# Design review: a minibinder against the Listeria booriae DUF960 domain-containing protein

The starting design was a 75-residue, three-helix minibinder modelled against the DUF960 domain-containing protein of Listeria booriae.

Target sequence: MPPKYRTRAIDAEIPYEIQDVLWQLFTIMKESQKPIDYLHVFELSIEPTTQRQTIHHRQEVPKYKKTVHVTLTTTKPMHHTILIIEEADYGMMLFLSDY

Starting binder sequence: MTQSERLRREIREWKRELAELAYREAERLSPEEAEEIRAAFERAERSVAKGGDEGLIRAAVGLKRAYRAIEAALQ

Structure prediction before any mutation:
């Protein structure tokens, strides 16, 4: 598995429980037979009726979007826009503002 | 300097680096590699035109990836 890195901001603000979900979603798509982009966007929001973590996972080239709802066990759901950028040898998780 | 200004500077710098690589290695580039360089410039321009910091990030990363790919192919 290629190395996974995160910015200090991600480390400080995003609990491991959520980071793990984002990496799992990315890995599932990467291991699928579908073409993958080098830039993945995760829009995190709070489902209003259930208070579950909603994650909209999207890429632009080719366009894909998938929405999942996750019941977090140790973390309150949150609102953020988080990227995973895939370089040749590693992935980096960061906030849009980190770049 | 704003993130947008920094991103636009990075895009200009990678465009310059890629153009310099293309010029310097012109006799070593295959037709496919030359086309990839041209296509990388086009993709970066489209990403910038879509706007927002996401588009700028896509352009910067895309140009860097193109540079690295051509550099590796010539090694």
């Amino acid at each position: 598995m290629p190395p996974k890195y995160r910015t200090r901001a991600i480390d400080a603000e995003i609990p491991y429980e959520i980071q793990d979900v984002l990496w799992q979603l990315f890995t599932i798509m990467k291991e699928s037979q579908k073409p993958i982009d080098y830039l993945h966007v995760f829009e995190l929001s709070i489902e209003p009726t259930t208070q579950r973590q909603t994650i909209h996972h999207r890429q632009e080239v080719p366009k894909y979007k998938k929405t999942v709802h996750v019941t977090l066990t140790t973390t309150k759901p949150m609102h953020h826009t988080i990227l995973i950028i895939e370089e040749a040898d590693y992935g980096m998780m960061l906030f849009l503002s980190d770049y | 300097m704003t993130q947008s200004e920094r991103l636009r500077r990075e895009i200009r710098e990678w465009k310059r680096e890629l153009a310099e690589l293309a010029y310097r290695e012109a006799e070593r580039l295959s037709p496919e590699e030359a086309e990839e360089i041209r296509a990388a410039f086009e993709r970066a321009e489209r990403s910038v035109a879509k706007g927002g910091d996401e588009g700028l990030i896509r352009a910067a990363v895309g140009l860097k990836r193109a540079y690295r790919a051509i550099e590796a192919a010539l090694q």

All structures and effects described here are model predictions, and none has been checked by experiment.

The binder's first helix met the target's C-terminal end, from Leu96 to Tyr99. From the second helix, Lys50 paired with target Glu60. The third helix laid Ile57 and Val61 across target Tyr38, Ile85, Leu96 and Tyr99, while binder Glu54 and Arg58 formed salt bridges with target Arg58 and Asp37, respectively. Each mutant was made from, and compared with, the best design so far.

## The target's C-terminal end and Glu60

The first mutant, with leucine in place of Gln3 and arginine in place of Glu71, was predicted to be harmful. Gln3 had hydrogen-bonded to the backbone of target Leu96 and rested against Ser97. Leucine, whose side chain cannot hydrogen-bond, only grazed this region, which may explain the decline. Position 71 had no lasting target contact in either form.

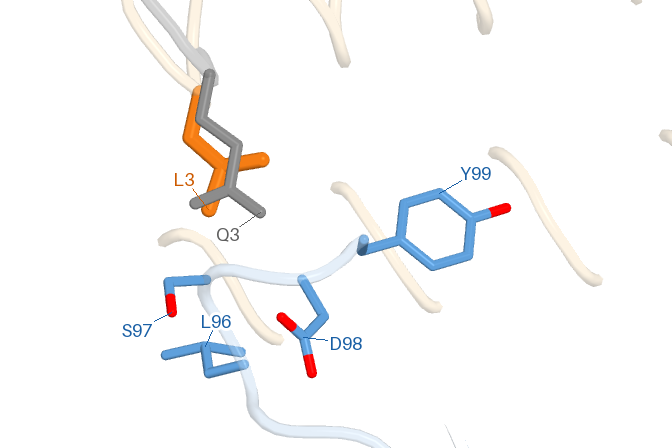
Leucine (orange) in place of binder Gln3 (gray), with target Leu96 to Tyr99 in blue. In every panel, a dashed line is a polar contact in that particular model; the text follows the consensus of the predictions, so the two can differ.

Valine in place of Gln3, with arginine in place of Lys50, weakened the modelled interaction. Arginine preserved the salt bridge to target Glu60, whereas the short valine made no stable contact, so position 3 seemed the likelier cause.

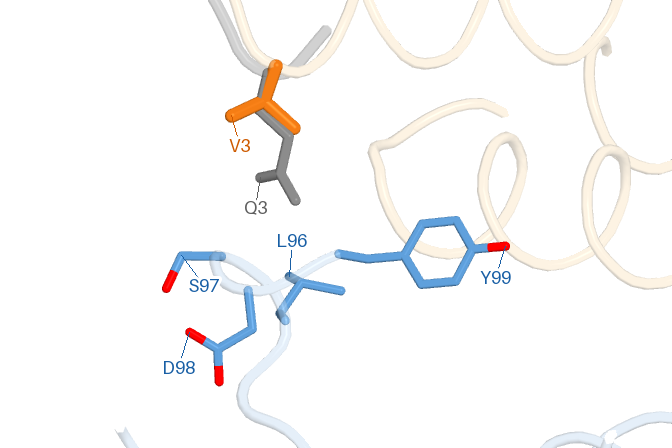
Valine in place of binder Gln3, with target Leu96 to Tyr99.

## The loops around target Asp37 and Glu87

Lysine in place of binder Arg58 and valine in place of Lys64 were predicted to be severely damaging. The binder could no longer be placed reliably. Its Arg58 had paired with target Asp37 and lain against Tyr38, Leu39 and Glu60, while Lys64 had only brushed target Glu87. Lysine kept the charge at 58 but may have been a poor substitute for arginine's broad guanidinium group.

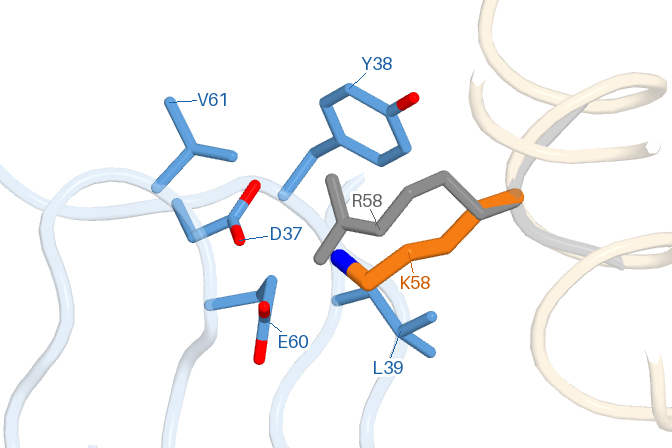
Lysine in place of binder Arg58, overlaid on the earlier pose, with target Asp37, Tyr38, Leu39 and Glu60.

Arginine in place of both Lys15 and Lys64 was predicted to stabilize the complex. Where Lys64 had scarcely reached the target, Arg64 formed a salt bridge with target Glu87 and a hydrogen bond to Tyr99. Its longer reach and extra donors probably accounted for the gain, since position 15 stayed out of contact. Both edits were carried forward.

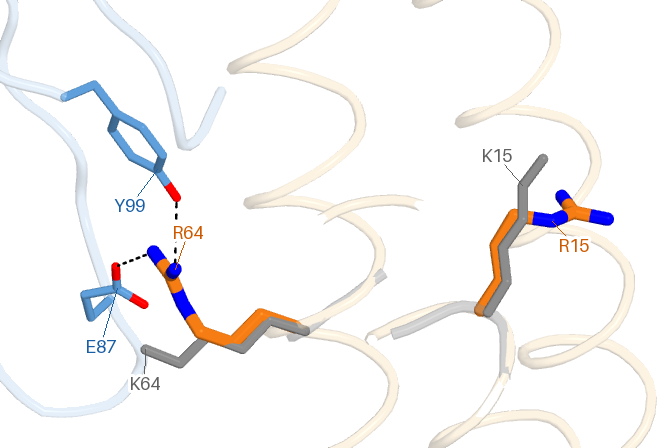
Arginine in place of binder Lys64 and Lys15, with target Glu87 and Tyr99.

## The target's strands and nearby tyrosines

With tyrosine in place of Gln3 and glutamine in place of Glu54, the modelled interaction got weaker. Tyrosine kept the hydrogen bond to target Leu96 but lost the packing against Ser97. Gln54 touched target Val41 and avoided a like-charge approach to target Glu60, but the salt bridge to target Arg58 became a hydrogen bond. Binder Ile57 also left target Leu83. Either edit could have been responsible.

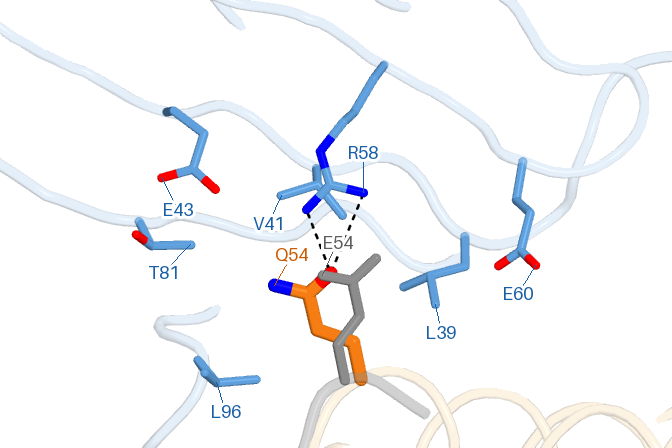
Glutamine in place of binder Glu54, with target residues including Val41, Arg58 and Glu60.

Asparagine in place of Val61, together with lysine in place of Arg64, was predicted to be highly deleterious. No dependable binding arrangement emerged. Val61 had sat among target Tyr38, Ile85 and Tyr99, where a polar amide would probably be costly to bury. Lysine also removed the arginine that had linked target Glu87 and Tyr99, although the starting design had docked with Lys64.

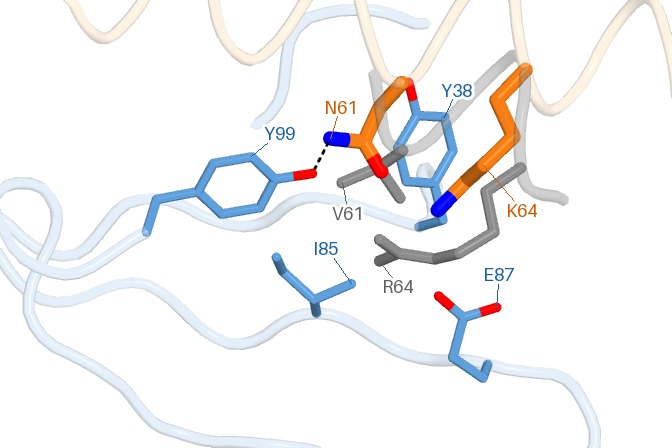
Asparagine in place of binder Val61 and lysine in place of Arg64, with target Tyr38, Ile85, Glu87 and Tyr99.

## The margins of the interface

Serine in place of Gly55 and glutamate in place of Ala72 were predicted to be beneficial, and both were kept. Neither position held a target contact before or after, though binder Ile57 gained packing against target Leu96. Replacing a flexible glycine may have steadied the third helix, but that effect was not isolated.

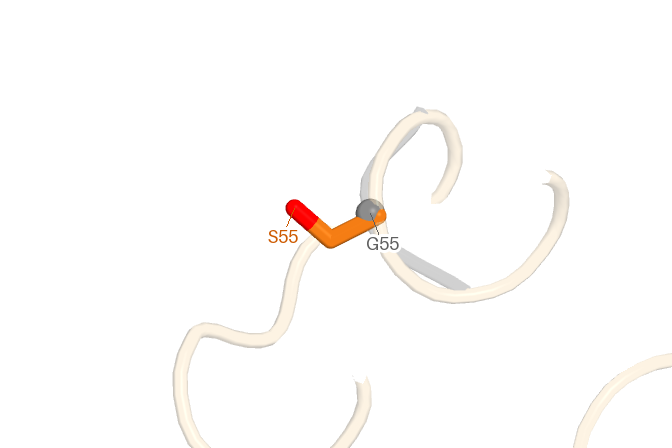
Serine in place of binder Gly55, with no target residue near enough to draw.

The modelled interaction grew stronger with glutamate in place of Tyr23 and asparagine in place of Asp53. Position 23 remained out of contact, and position 53 just skimmed target Leu96 in both forms, so the contacts did not explain the gain. This mutant became the best design so far.

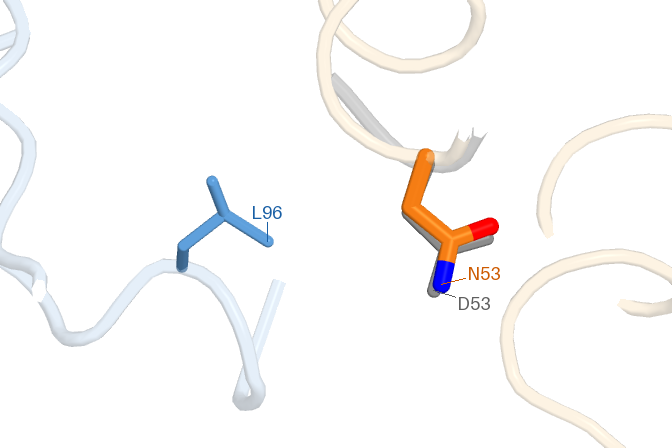
Asparagine in place of binder Asp53, with target Leu96.

## The C-terminal backbone and the acidic loops

Leucine in place of Gln3, combined with lysine in place of Arg64, was predicted to destabilize the complex greatly. The binder's placement became uncertain. Gln3 had bonded to the backbone of target Leu96 and Ser97, and Arg64 to target Glu87 and Tyr99, so two polar anchors were changed at once. Yet the first mutant had docked with both Leu3 and Lys64, leaving the severity partly unexplained.

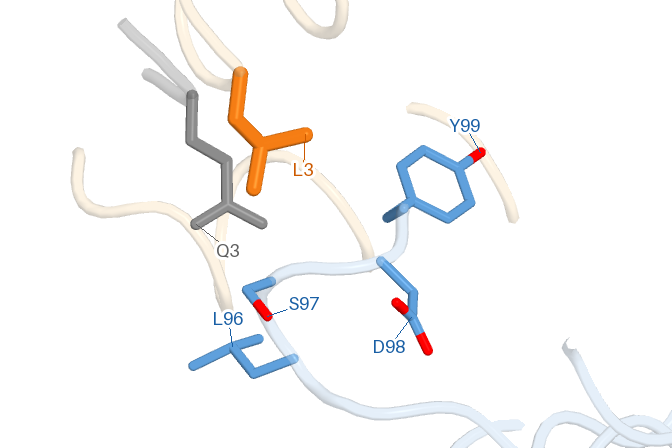
Leucine in place of binder Gln3, with target Leu96, Ser97, Asp98 and Tyr99.

A mutant with valine in place of binder Arg58 and isoleucine in place of Arg64 was predicted to be very harmful, and gave no trustworthy docking. The arginines had formed salt bridges with target Asp37, Glu60 and Glu87, which shorter, uncharged side chains could not supply.

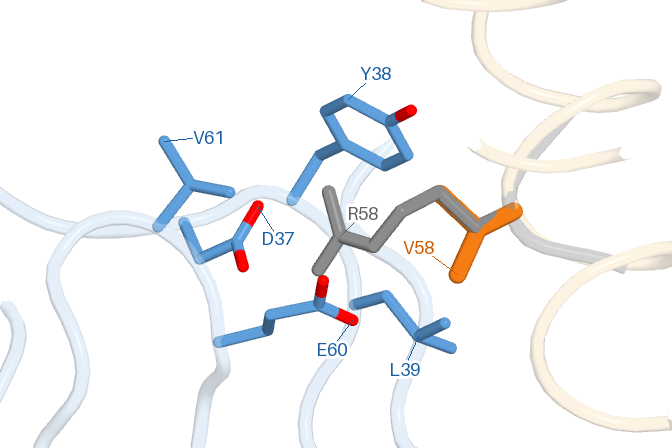
Valine in place of binder Arg58, overlaid on the earlier pose, with target Asp37, Tyr38, Leu39 and Glu60.

Tyrosine in place of Gln3 and arginine in place of Lys50 were predicted to be deleterious. Tyrosine bonded to the backbone of target Leu96 and Tyr99 and lay against Ser97 and Tyr99, while Arg50 retained the bridge to target Glu60. Binder Ala60 gained contact with target Tyr99, but Ile57 lost target Leu83. These mixed changes offered no clear explanation.

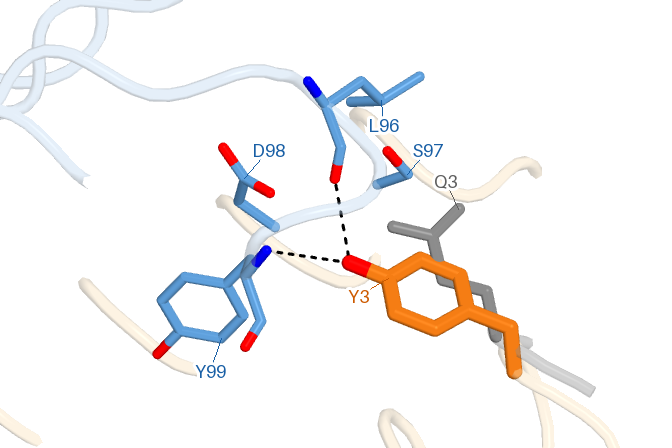
Tyrosine in place of binder Gln3, with target Leu96 to Tyr99.

Phenylalanine in place of Glu10 and asparagine in place of binder Arg58 made the modelled interaction far weaker, with no well-defined binding position. Phenylalanine could not reproduce the hydrogen bond from Glu10 to target Tyr99, and asparagine lacked the charge to pair with target Asp37 and Glu60. Both losses may have contributed.

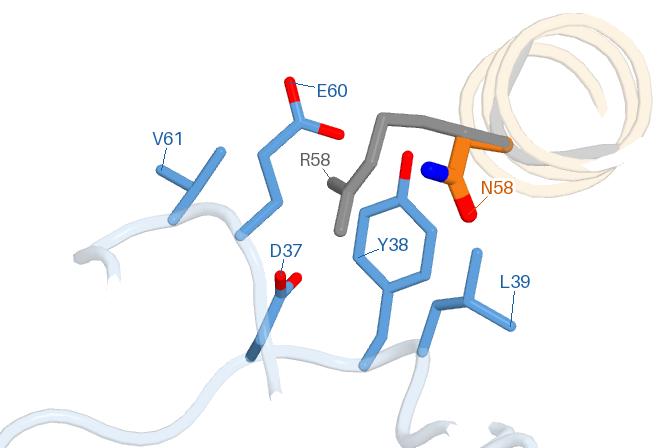
Asparagine in place of binder Arg58, overlaid on the earlier pose, with target Asp37, Tyr38, Leu39 and Glu60.

## Around target Arg58 and Glu60

Arginine in place of Lys50, with proline in place of Leu56, was predicted to be strongly damaging. The binder shifted, losing the bridge from position 50 to target Glu60 and the contacts of Gln3. Binder Ser55, Ile57 and Arg58 picked up target Glu60, Val41 and Val61, respectively. Position 56 had no steady contact either way, but because Arg50 had kept its bridge in other mutants, proline distorting the third helix was the likelier cause.

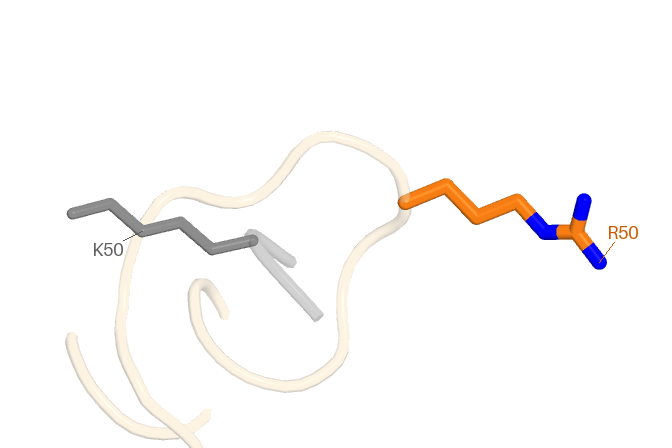
Arginine in place of binder Lys50, with the old binder overlaid on the new pose and no target residue near enough to draw.

Glutamate in place of Lys50 and tyrosine in place of Glu54 sharply weakened the modelled interaction. The salt bridges to target Glu60 and Arg58 both disappeared. Tyrosine settled against target Leu39, Val41 and Leu83, but binder Ile57 lost Leu83 and Gln3 lost target Ser97. The added packing apparently could not replace the matched charges.

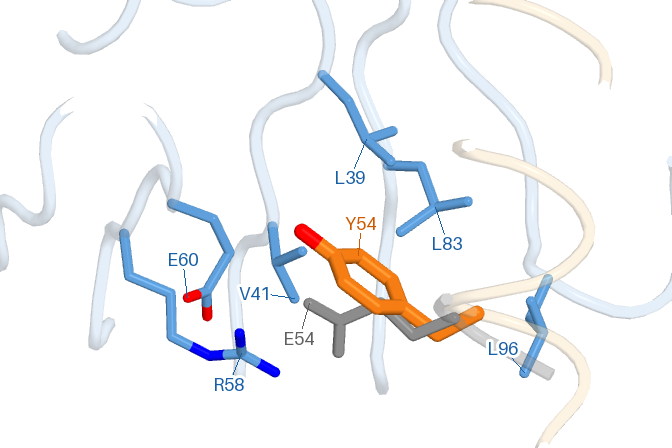
Tyrosine in place of binder Glu54, with target residues including Leu39, Val41, Arg58 and Leu83.

## Around target Tyr38, Glu87 and Tyr99

Valine in place of Ala60 and isoleucine in place of Arg65 were predicted to destabilize the complex. Valine made fuller contact with target Tyr99. Isoleucine lay against target Tyr38 and Glu87 but gave up arginine's hydrogen bond to the Glu86 backbone. Binder Glu10 and Gln3 lost bonds to target Tyr99 and Ser97, respectively, and Glu54 neared the like-charged target Glu43. These costs may have outweighed the packing and a new bond from binder Arg6 to the target's Tyr99 backbone.

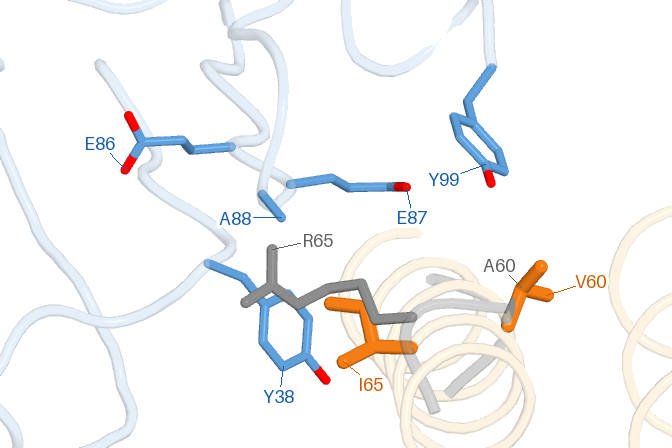
Isoleucine in place of binder Arg65 and valine in place of Ala60, with target Tyr38, Glu86, Glu87 and Tyr99.

Valine in place of Leu7 and leucine in place of Arg68 were predicted to be roughly neutral, and were not carried forward. Valine still rested on target Tyr99. The bridge from Arg68 to target Glu87 vanished, as did the contact of Ile57 with target Leu96. That bridge may have been dispensable because binder Arg64 also engaged Glu87.

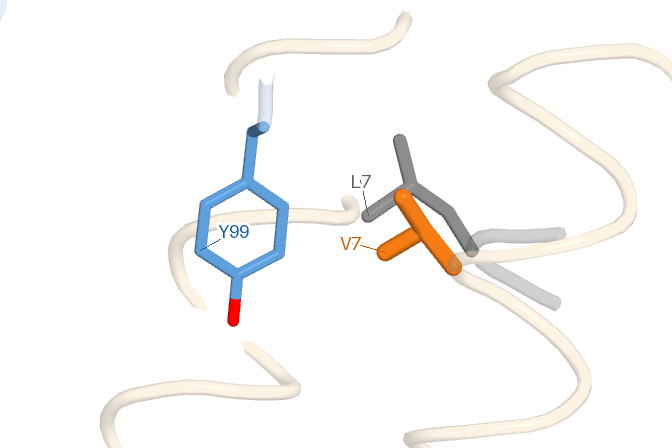
Valine in place of binder Leu7, with target Tyr99.

## The whole interface

The best design overall came from the eighth mutant and was predicted to bind far better than the start, with a confidently modelled interface. Its new residues were Arg15, Glu23, Asn53, Ser55, Arg64 and Glu72.

Final binder sequence: MTQSERLRREIREWRRELAELAEREAERLSPEEAEEIRAAFERAERSVAKGGNESLIRAAVGLRRAYRAIEEALQ

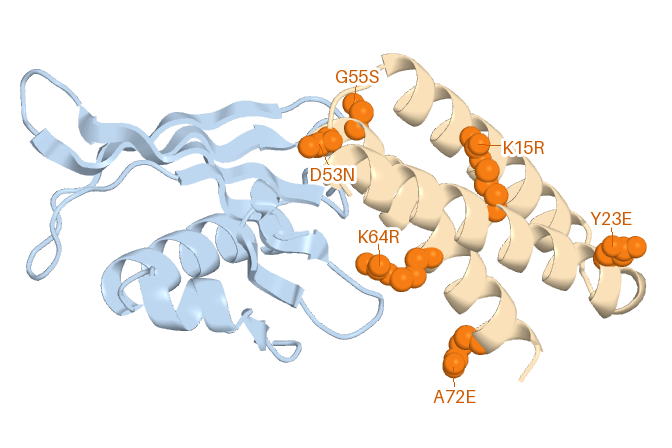
The final complex, with the target pale blue, the binder pale orange and side chains that differ from the start as orange spheres.

The predictions favored a nonpolar center on the binder's third helix, with Ile57 against target Leu83, Leu96 and Tyr99, and Val61 against target Tyr38, Ile85 and Tyr99. Around it they favored matched charges: arginine at 58 for target Asp37 and Glu60, arginine at 64 for target Glu87, lysine at 50 for target Glu60, and glutamate at 54 for target Arg58. Hydrogen bonds from binder Gln3, Glu10 and Arg65 completed the interface, while positions 7 and 68 tolerated the changes tried.

Because edits came in pairs, these individual roles remain inferences. The predictions argued against replacing binder Arg58, putting a polar residue at 61 or a proline in the third helix, and trading salt bridges or backbone hydrogen bonds for extra hydrophobic contact.